Client: The target is arylamine N-acetyltransferase from Gordonia: MVADSDPVDINAYLRRIGLVGTADSGEAPAPTLETLSTLVTAHVRTISFEGLDPYVGIPVADLSPRALQHKMIGRRRGGFCFEQNGLLAAVLTDLGFDVVPLAGRVVWMREPGPMPAETHKLLNVGVPGESTRYLVDVGFGGCTPPNPLRFVLDEAQSTDLEDFRVTAVDPTRNHPVDPEVAEQLAMEVRIGDDWRPMYLFTPVPRPPVDSLVGAWYASTHPSSRFVAGATAAIATATSRLNLAGAQLTEHHRDGSTVKTTLGSVAEILDVLDARFGIDVEDCPGLVERLTDSLAAG

The starting binder is: GKTEKERFLERFERMAENLRGFLKNEDFTPEEKERIKEIFVEMLAPYFKKFKDDKEVLEKIKKTMKDVFGEEEYKEIYAKIVN

Modelled complex:
């Protein structure tokens, strides 16, 4: 028996990600690659990445399907990687996919240094009838892949936005790693002509306690970027929209970037609602925290 | 707005509440519970270092830890945080 006896409300999830016709059909989608691709893409375009609860001092400490549905479907909030991939894992499992949770160590934009903690979650997904497995990650935030990636090494894979690849960790390839991670894999994204590492991971299945500890650590530790500042990210068909504090950045697929500095708490709240689809009224303490942040500069 | 001290104390109370729940969870093995306690120490130590000269903060930490761990264990955990 599953530890959490509450089922995922598949139809509510489908409506949440904009698949109303599918939800109204009266039939659960079949566990096919087409279904997987449709769900991943719709998810990353509708349920924004956000770290607002940690920012206002609320730890992420309940990753049950009940808690995740309540937050991201019922309250129309987003979440960070453990919440996003946790919700999708529950949905995919109920639909009949073979879902194996993996843990990652974030190296995105990091200088070389000590091994980072396992503060990322991603999924290894099997599709019934196929020998190929897929890496799925709807929760990396600003560079989350908008499509499933085949779990194969050293092959550039095009997506709706950037190219991605999975490689064995090689210290000579500018991965900011401790030599002890040489047996790990890296998820990389192509920016311009350069491949940049996002996170390191292994294919070893991770038990639920690892997700819980990672989420708790990432949402409470004083060095966490989610504790320090307001963050949100969402993908569109042609761009990525990111909020960091008062800085709004849109990276278009054509290579152009638009940066805007938001000038007030009211403007930040409006952007979170209008551009990220986040129900800001559901986050007590957000106005006060943003006010304090803007006053500090 | 809230001071950094006030924000820490609110977060600490929530961390302690989370920890109480984790320690009562029968799905965790004793080894897993010890790992969770170690992470609690790791998360709390930087905050303690920042507020170590504040008597109100120290008293609230001690009281809360006694409530979570009981008299004997709290001393061991608290010593790890301050050392």
């Amino acid at each position: 028996m599953v530890a959490d006896s509450d089922p995922v409300d598949i139809n509510a999830y489908l409506r949440r990600i904009g698949l109303v016709g599918t939800a109204d059909s009266g039939e659960a989608p079949a566990p096919t690659l087409e279904t997987l691709s449709t769900l991943v893409t719709a998810h990353v375009r509708t349920i924004s990445f956000e770290g607002l609860d940690p920012y206002v001092g609320i730890p992420v400490a309940d990753l049950s399907p009940r808690a995740l549905q309540h937050k991201m479907i019922g309250r129309r909030r987003g979440g960070f990687c453990f919440e996003q991939n946790g919700l999708l894992a529950a949905v995919l499992t109920d639909l009949g996919f073979d879902v194996v949770p993996l843990a990652g160590r974030v190296v995105w934009m990091r200088e070389p240094g000590p091994m980072p903690a396992e503060t990322h979650k991603l999924l290894n997904v099997g599709v019934p009838g196929e020998s190929t497995r897929y890496l799925v990650d709807v929760g990396f935030g600003g560079c989350t892949p908008p499509n499933p990636l085949r779990f194969v090494l050293d092959e550039a894979q095009s997506t709706d936005l950037e190219d991605f690849r999975v490689t064995a960790v090689d210290p000579t390839r500018n991965h900011p790693v401790d030599p002890e991670v040489a047996e790990q894999l890296a998820m990389e994204v192509r920016i311009g002509d350069d491949w940049r590492p996002m996170y390191l991971f292994t294919p070893v299945p991770r038990p639920p306690v690892d997700s819980l500890v990672g989420a708790w650590y990432a949402s409470t530790h004083p060095s966490s970027r989610f504790v320090a500042g307001a963050t949100a990210a969402i993908a569109t068909a042609t761009s990525r929209l990111n909020l960091a504090g008062a800085q709004l950045t849109e990276h278009h697929r054509d290579g152009s970037t638009v940066k805007t500095t938001l000038g007030s708490v009211a403007e930040i709240l409006d952007v979170l609602d209008a551009r990220f689809g986040i129900d800001v009224e559901d986050c007590p303490g957000l106005v006060e925290r943003l006010t304090d942040s803007l006053a500090a500069g | 707005g809230k001071t950094e001290k006030e924000r820490f104390l609110e977060r600490f109370e929530r961390m302690a509440e989370n920890l109480r729940g984790f320690l009562k969870n029968e799905d965790f093995t004793p080894e897993e519970k010890e790992r969770i306690k170690e992470i609690f120490v790791e998360m709390l130590a930087p905050y303690f270092k920042k507020f170590k000269d504040d008597k109100e903060v120290l008293e609230k930490i001690k009281k809360t830890m006694k409530d979570v761990f009981g008299e004997e264990e709290y001393k061991e955990i608290y010593a790890k945080i301050v050392n």

Consultant: All structures and binding effects here come from computation rather than measurement.

Client: How should the binder variant R11L/F22L rank against the starting design, our first reference?

Consultant: Far below it, by prediction. In the reference, R11 hydrogen-bonds to the backbone of target P54 and S219, while F22 rests against target A61, L212 and W216. Leucine can neither form those bonds nor match the ring's breadth. The variant has no reliable placement, so either swap could be responsible.

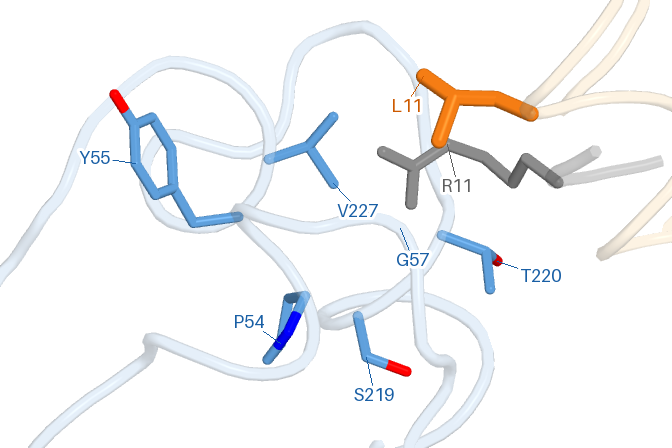
R11L near target P54, G57 and S219, with the old side chain gray, the new one orange and target residues blue. Each close-up shows one of several predicted models, with close polar atoms joined by dashes; only those that persist from model to model count as bonds in the text.

Client: Would E32D/F40Y/M43L strengthen the binder's grip?

Consultant: No, the predicted grip is far weaker. E32 normally touches target V209, F40 meets W216, and M43 lies against W216 and Y217. An added hydroxyl or altered shape might disturb this largely nonpolar fit, but no trustworthy arrangement emerges to show how.

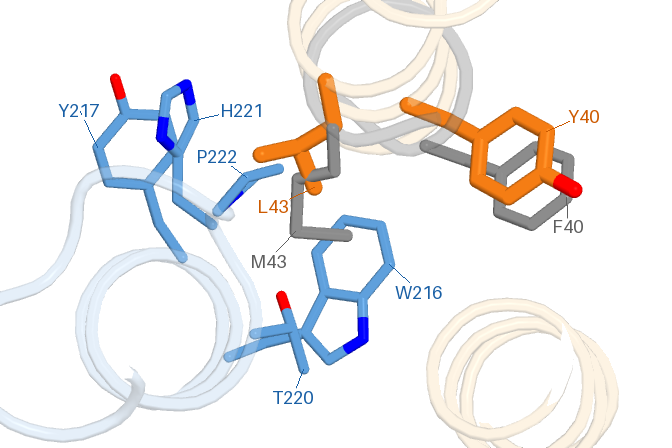
M43L and F40Y beside target W216, Y217 and T220.

Client: What does M15T/F40N/M43Y do to the strength of the complex?

Consultant: It weakens it greatly in the prediction, leaving the binder's position uncertain. M15 originally contacts target T220, and the other swaps again alter the surface facing target W216. Both replacements for F40 add polarity, a possible liability, though neither comes alone.

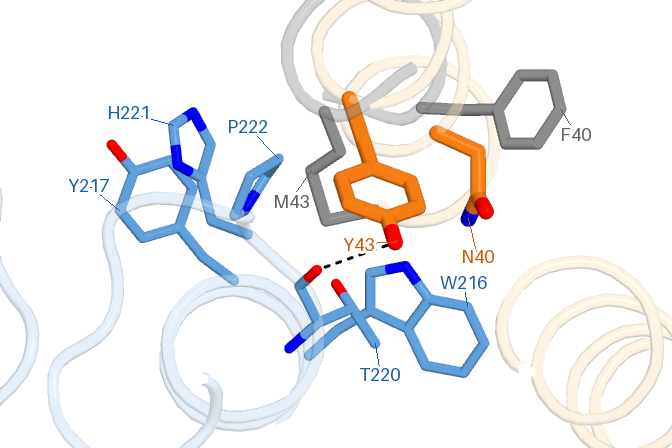
M43Y and F40N beside target W216, Y217 and T220.

Client: Would the binder bind better or worse after R7F/M15A/P46G?

Consultant: Better, as modelled, so this becomes the reference. R7 forms a salt bridge with target D292 but sits near the similarly charged R289. F7 gives up both the bridge and the repulsion, settling against target V56, G57 and R289. A15 touches target W216 as well as T220, while G46 only grazes P222. Binder F8 also gains contact with target P222 and V227. Broader nonpolar contact plausibly helps, but no swap earns individual credit.

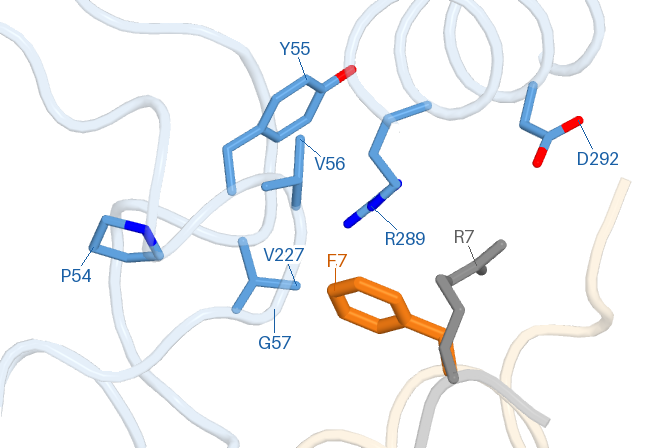
R7F among target V56, G57, R289 and D292.

Client: Where should R14N/F28L rank?

Consultant: Below the reference, by prediction. N14 preserves the hydrogen bond to the backbone of target G57 and still touches P59, but no longer packs against G57. L28 loses the phenylalanine's contacts with target M1 and L212. Both smaller side chains may simply cover too little surface.

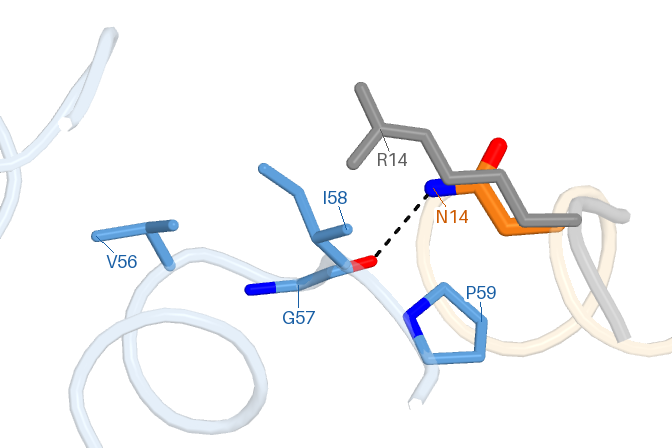
R14N beside target G57 and P59.

Client: Would F22V/E42P tighten the grip?

Consultant: No, it is expected to loosen greatly, with no dependable bound structure. Valine probably cannot span target A61, L212 and W216 as F22 does. E42 only brushes target Y217 and H221, but proline could disrupt the binder's second helix.

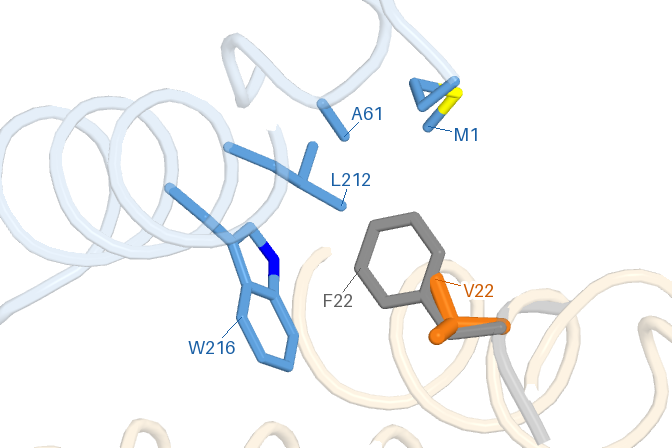
F22V, laid onto the earlier design's pose, near target A61, L212 and W216.

Client: What does R11Q/N18G do to the complex?

Consultant: It lowers the predicted strength. Q11 keeps the hydrogen bond to target S219 and contact with T220, but loses the bond to P54 and contact with G57 and V227. G18 gives up asparagine's hydrogen bond to target W216 and its packing against P59 and A61. Either loss could matter.

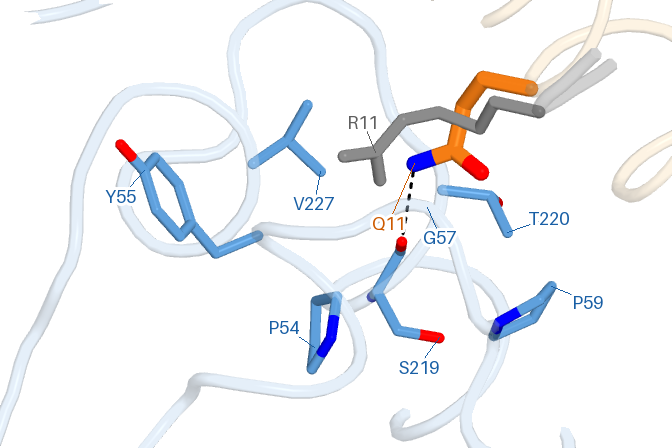
R11Q near target P54, S219, T220 and V227.

Client: Is binding better or worse after F7W/Y47P?

Consultant: Much worse, the prediction suggests. W7 gains a hydrogen bond to target D292 but leaves G57, and binder F8 loses target P222 and V227. P47 still touches target P222, yet lacks tyrosine's hydrogen bond to the T220 backbone and may distort its own helix.

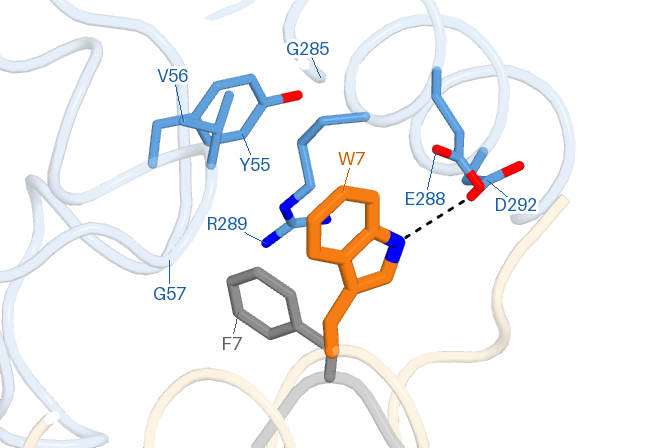
W7 replacing F7 among target V56, E288, R289 and D292.

Client: How should G1H/R11Y/M43L rank?

Consultant: Below the reference in predicted binding. H1 adds a hydrogen bond to target D292. Y11 keeps arginine's backbone bonds and spreads onto target P54, I58 and P59, while L43 retains methionine's partners. Binder I39 replaces I36 against target W216. These contacts do not explain the decline.

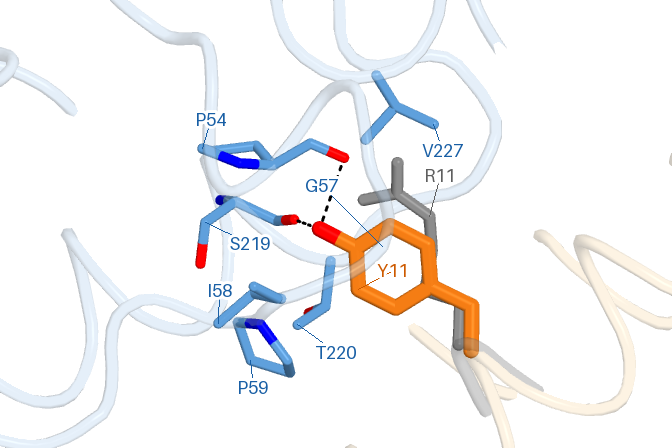
R11Y among target P54, I58, P59 and S219.

Client: Would F7R/F8P/L19H strengthen the grip?

Consultant: No, the computed grip is far weaker. R7 regains the salt bridge to target D292, along with the repulsion from R289, and leaves V56 and G57. P8 abandons target P222 and V227. H19 scarcely reaches target W216, which leucine packs against, and binder N18 loses its hydrogen bond there. Stripping away nonpolar contact is a likely cause, perhaps compounded by proline in the first helix.

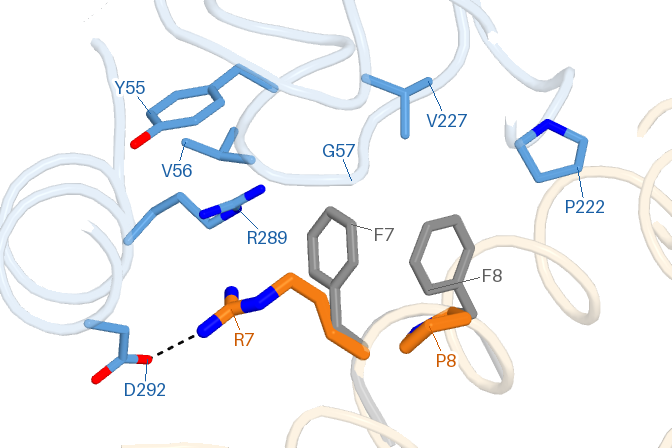
F7R and F8P near target V56, P222, V227, R289 and D292.

Client: What does R14F/Y47V do to the complex's strength?

Consultant: It reduces it sharply, by prediction, and no convincing placement remains. In the reference, R14 and Y47 hydrogen-bond to the backbone of target G57 and T220, respectively. Neither replacement side chain can do that, which may explain the drop.

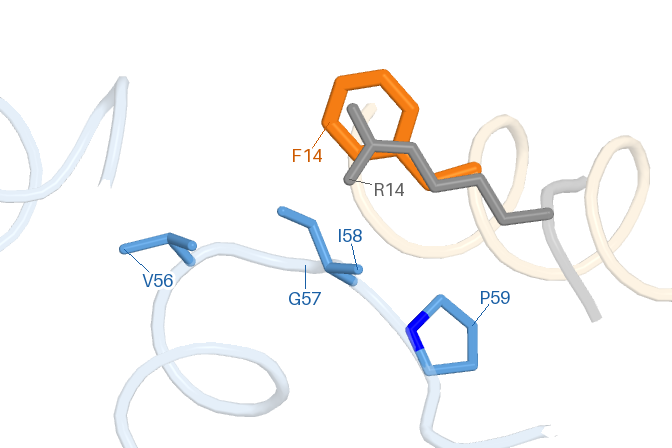
R14F beside target G57, I58 and P59.

Client: Would binding be better or worse with F8I/R14W?

Consultant: Far worse, as predicted, again without a reliable structure. Isoleucine may fail to reach across target P222 and V227 as F8 does. Tryptophan's rigid bulk may fit poorly where the flexible R14 follows target G57 and P59.

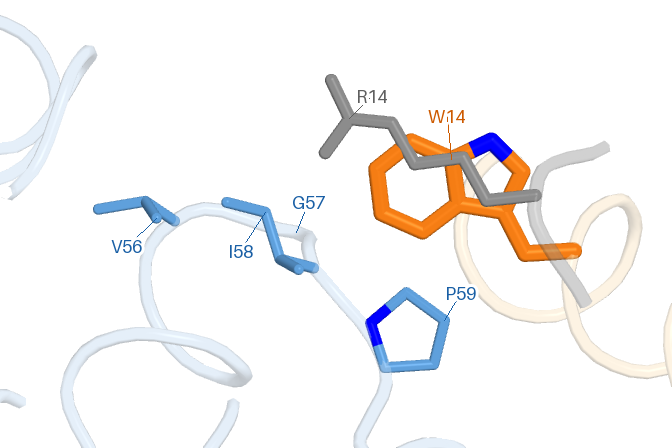
R14W beside target G57, I58 and P59.

Client: Where should R14N/N18T/T64I rank?

Consultant: Far below the reference, computationally. N14 again keeps its bond to target G57 with reduced packing. T18 touches target W216 without the hydrogen bond and loses P59 and A61. Binder F7 also leaves target V56 and G57. Position 64 has no lasting target contact either way, so the losses along the first helix seem the likelier explanation.

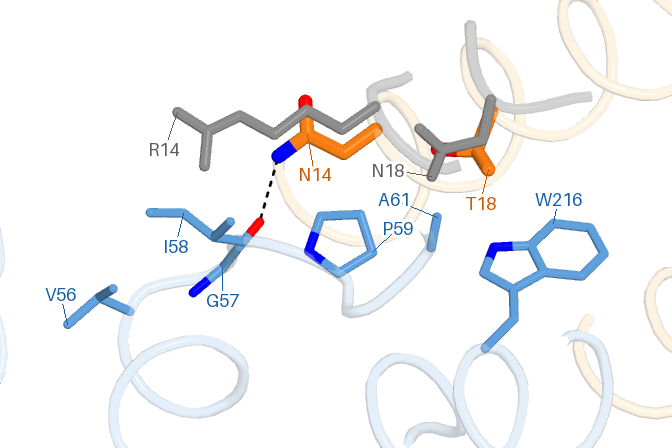
R14N and N18T near target G57, P59, A61 and W216.

Client: Would R14A/A15G/N18Q improve the grip?

Consultant: No, the predicted grip is much weaker and the placement uncertain. Alanine cannot supply R14's bond to target G57. Glycine removes A15's methyl group from target W216 and T220 and could loosen the helix. Glutamine may be too long to reproduce N18's bond to target W216.

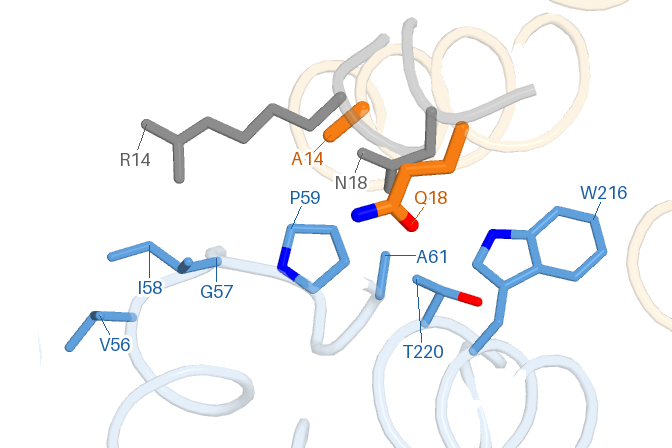
N18Q and R14A near target G57, P59 and W216.

Client: What does R11L/M43V do to the complex?

Consultant: It strengthens it in the prediction, making this the new reference. L11 gives up the backbone bonds to target P54 and S219, but keeps G57, T220 and V227 and adds P59. V43 retains target Y217 and T220 while leaving W216 and H221. Binder F7 gains target V227, and binder K50 gains target P222. Nonpolar packing can apparently stand in for those bonds. R11L also appears in the first round's poor variant, so F22L or the different surrounding sequence may account for that result.

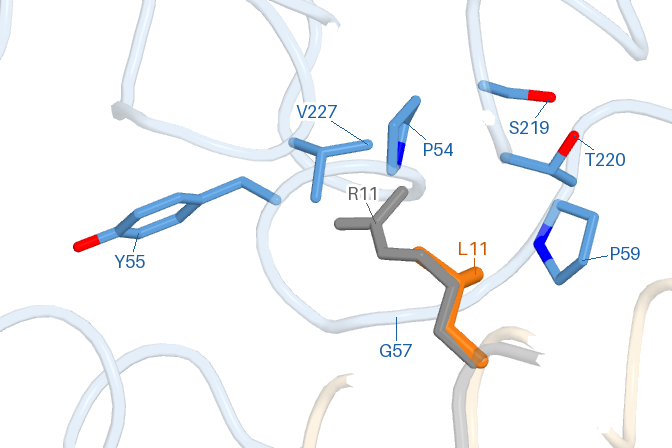
R11L among target G57, P59, T220 and V227.

Client: Would the binder do better or worse after L11F/R35L?

Consultant: Neither, predicted binding is similar, and the reference stays. F11 exchanges contact with target P59 for S219. L35 touches target V209 and V213, giving up a salt bridge to E118 and an unfavorable approach to R206. Binder Y47 also loses its bond to target T220. Gains and losses may cancel.

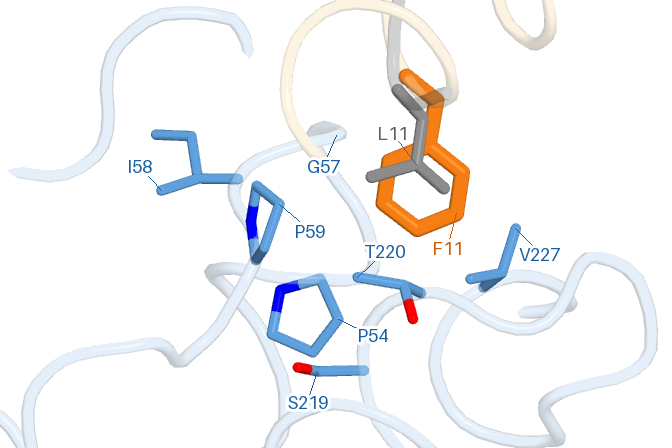
L11F among target G57, P59, S219 and V227.

Client: Which design comes out best overall?

Consultant: The one carrying R7F/R11L/M15A/M43V/P46G, predicted to bind far better than the start, with a confidently modelled interface: GKTEKEFFLELFERAAENLRGFLKNEDFTPEEKERIKEIFVEVLAGYFKKFKDDKEVLEKIKKTMKDVFGEEEYKEIYAKIVN

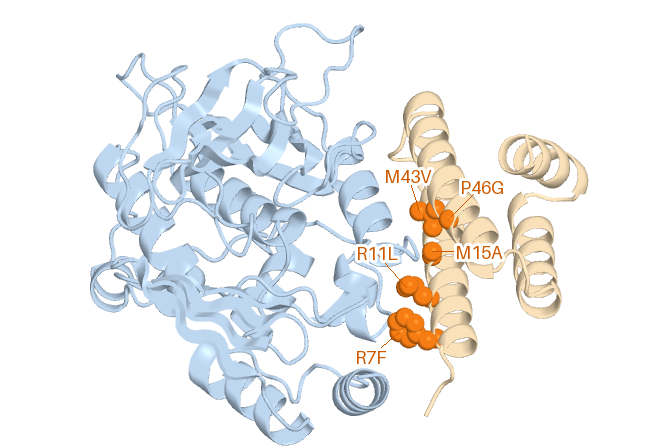
The final complex, with the target pale blue, the binder pale orange and side chains that differ from the start shown as orange spheres.

Client: What does this target want from a binder?

Consultant: The predictions favor nonpolar coverage of two neighboring patches. Binder F7, F8 and L11 cover the area around target G57, P222 and V227. Binder L19, F22, I36, I39, F40 and V43 line the target helix bearing W216 and Y217, with a small alanine at binder position 15 against target T220. They also favor keeping the hydrogen bonds from binder R14 to target G57, N18 to W216, and Y47 to T220, though the last is lost in one variant that holds level.

Predicted binding suffers in variants that shrink F22, add polarity at binder positions 19 or 40, replace R14 or N18, or introduce helical prolines. Extra hydrogen bonds or salt bridges do not guarantee a gain. Because every round combines swaps, these preferences remain inferences.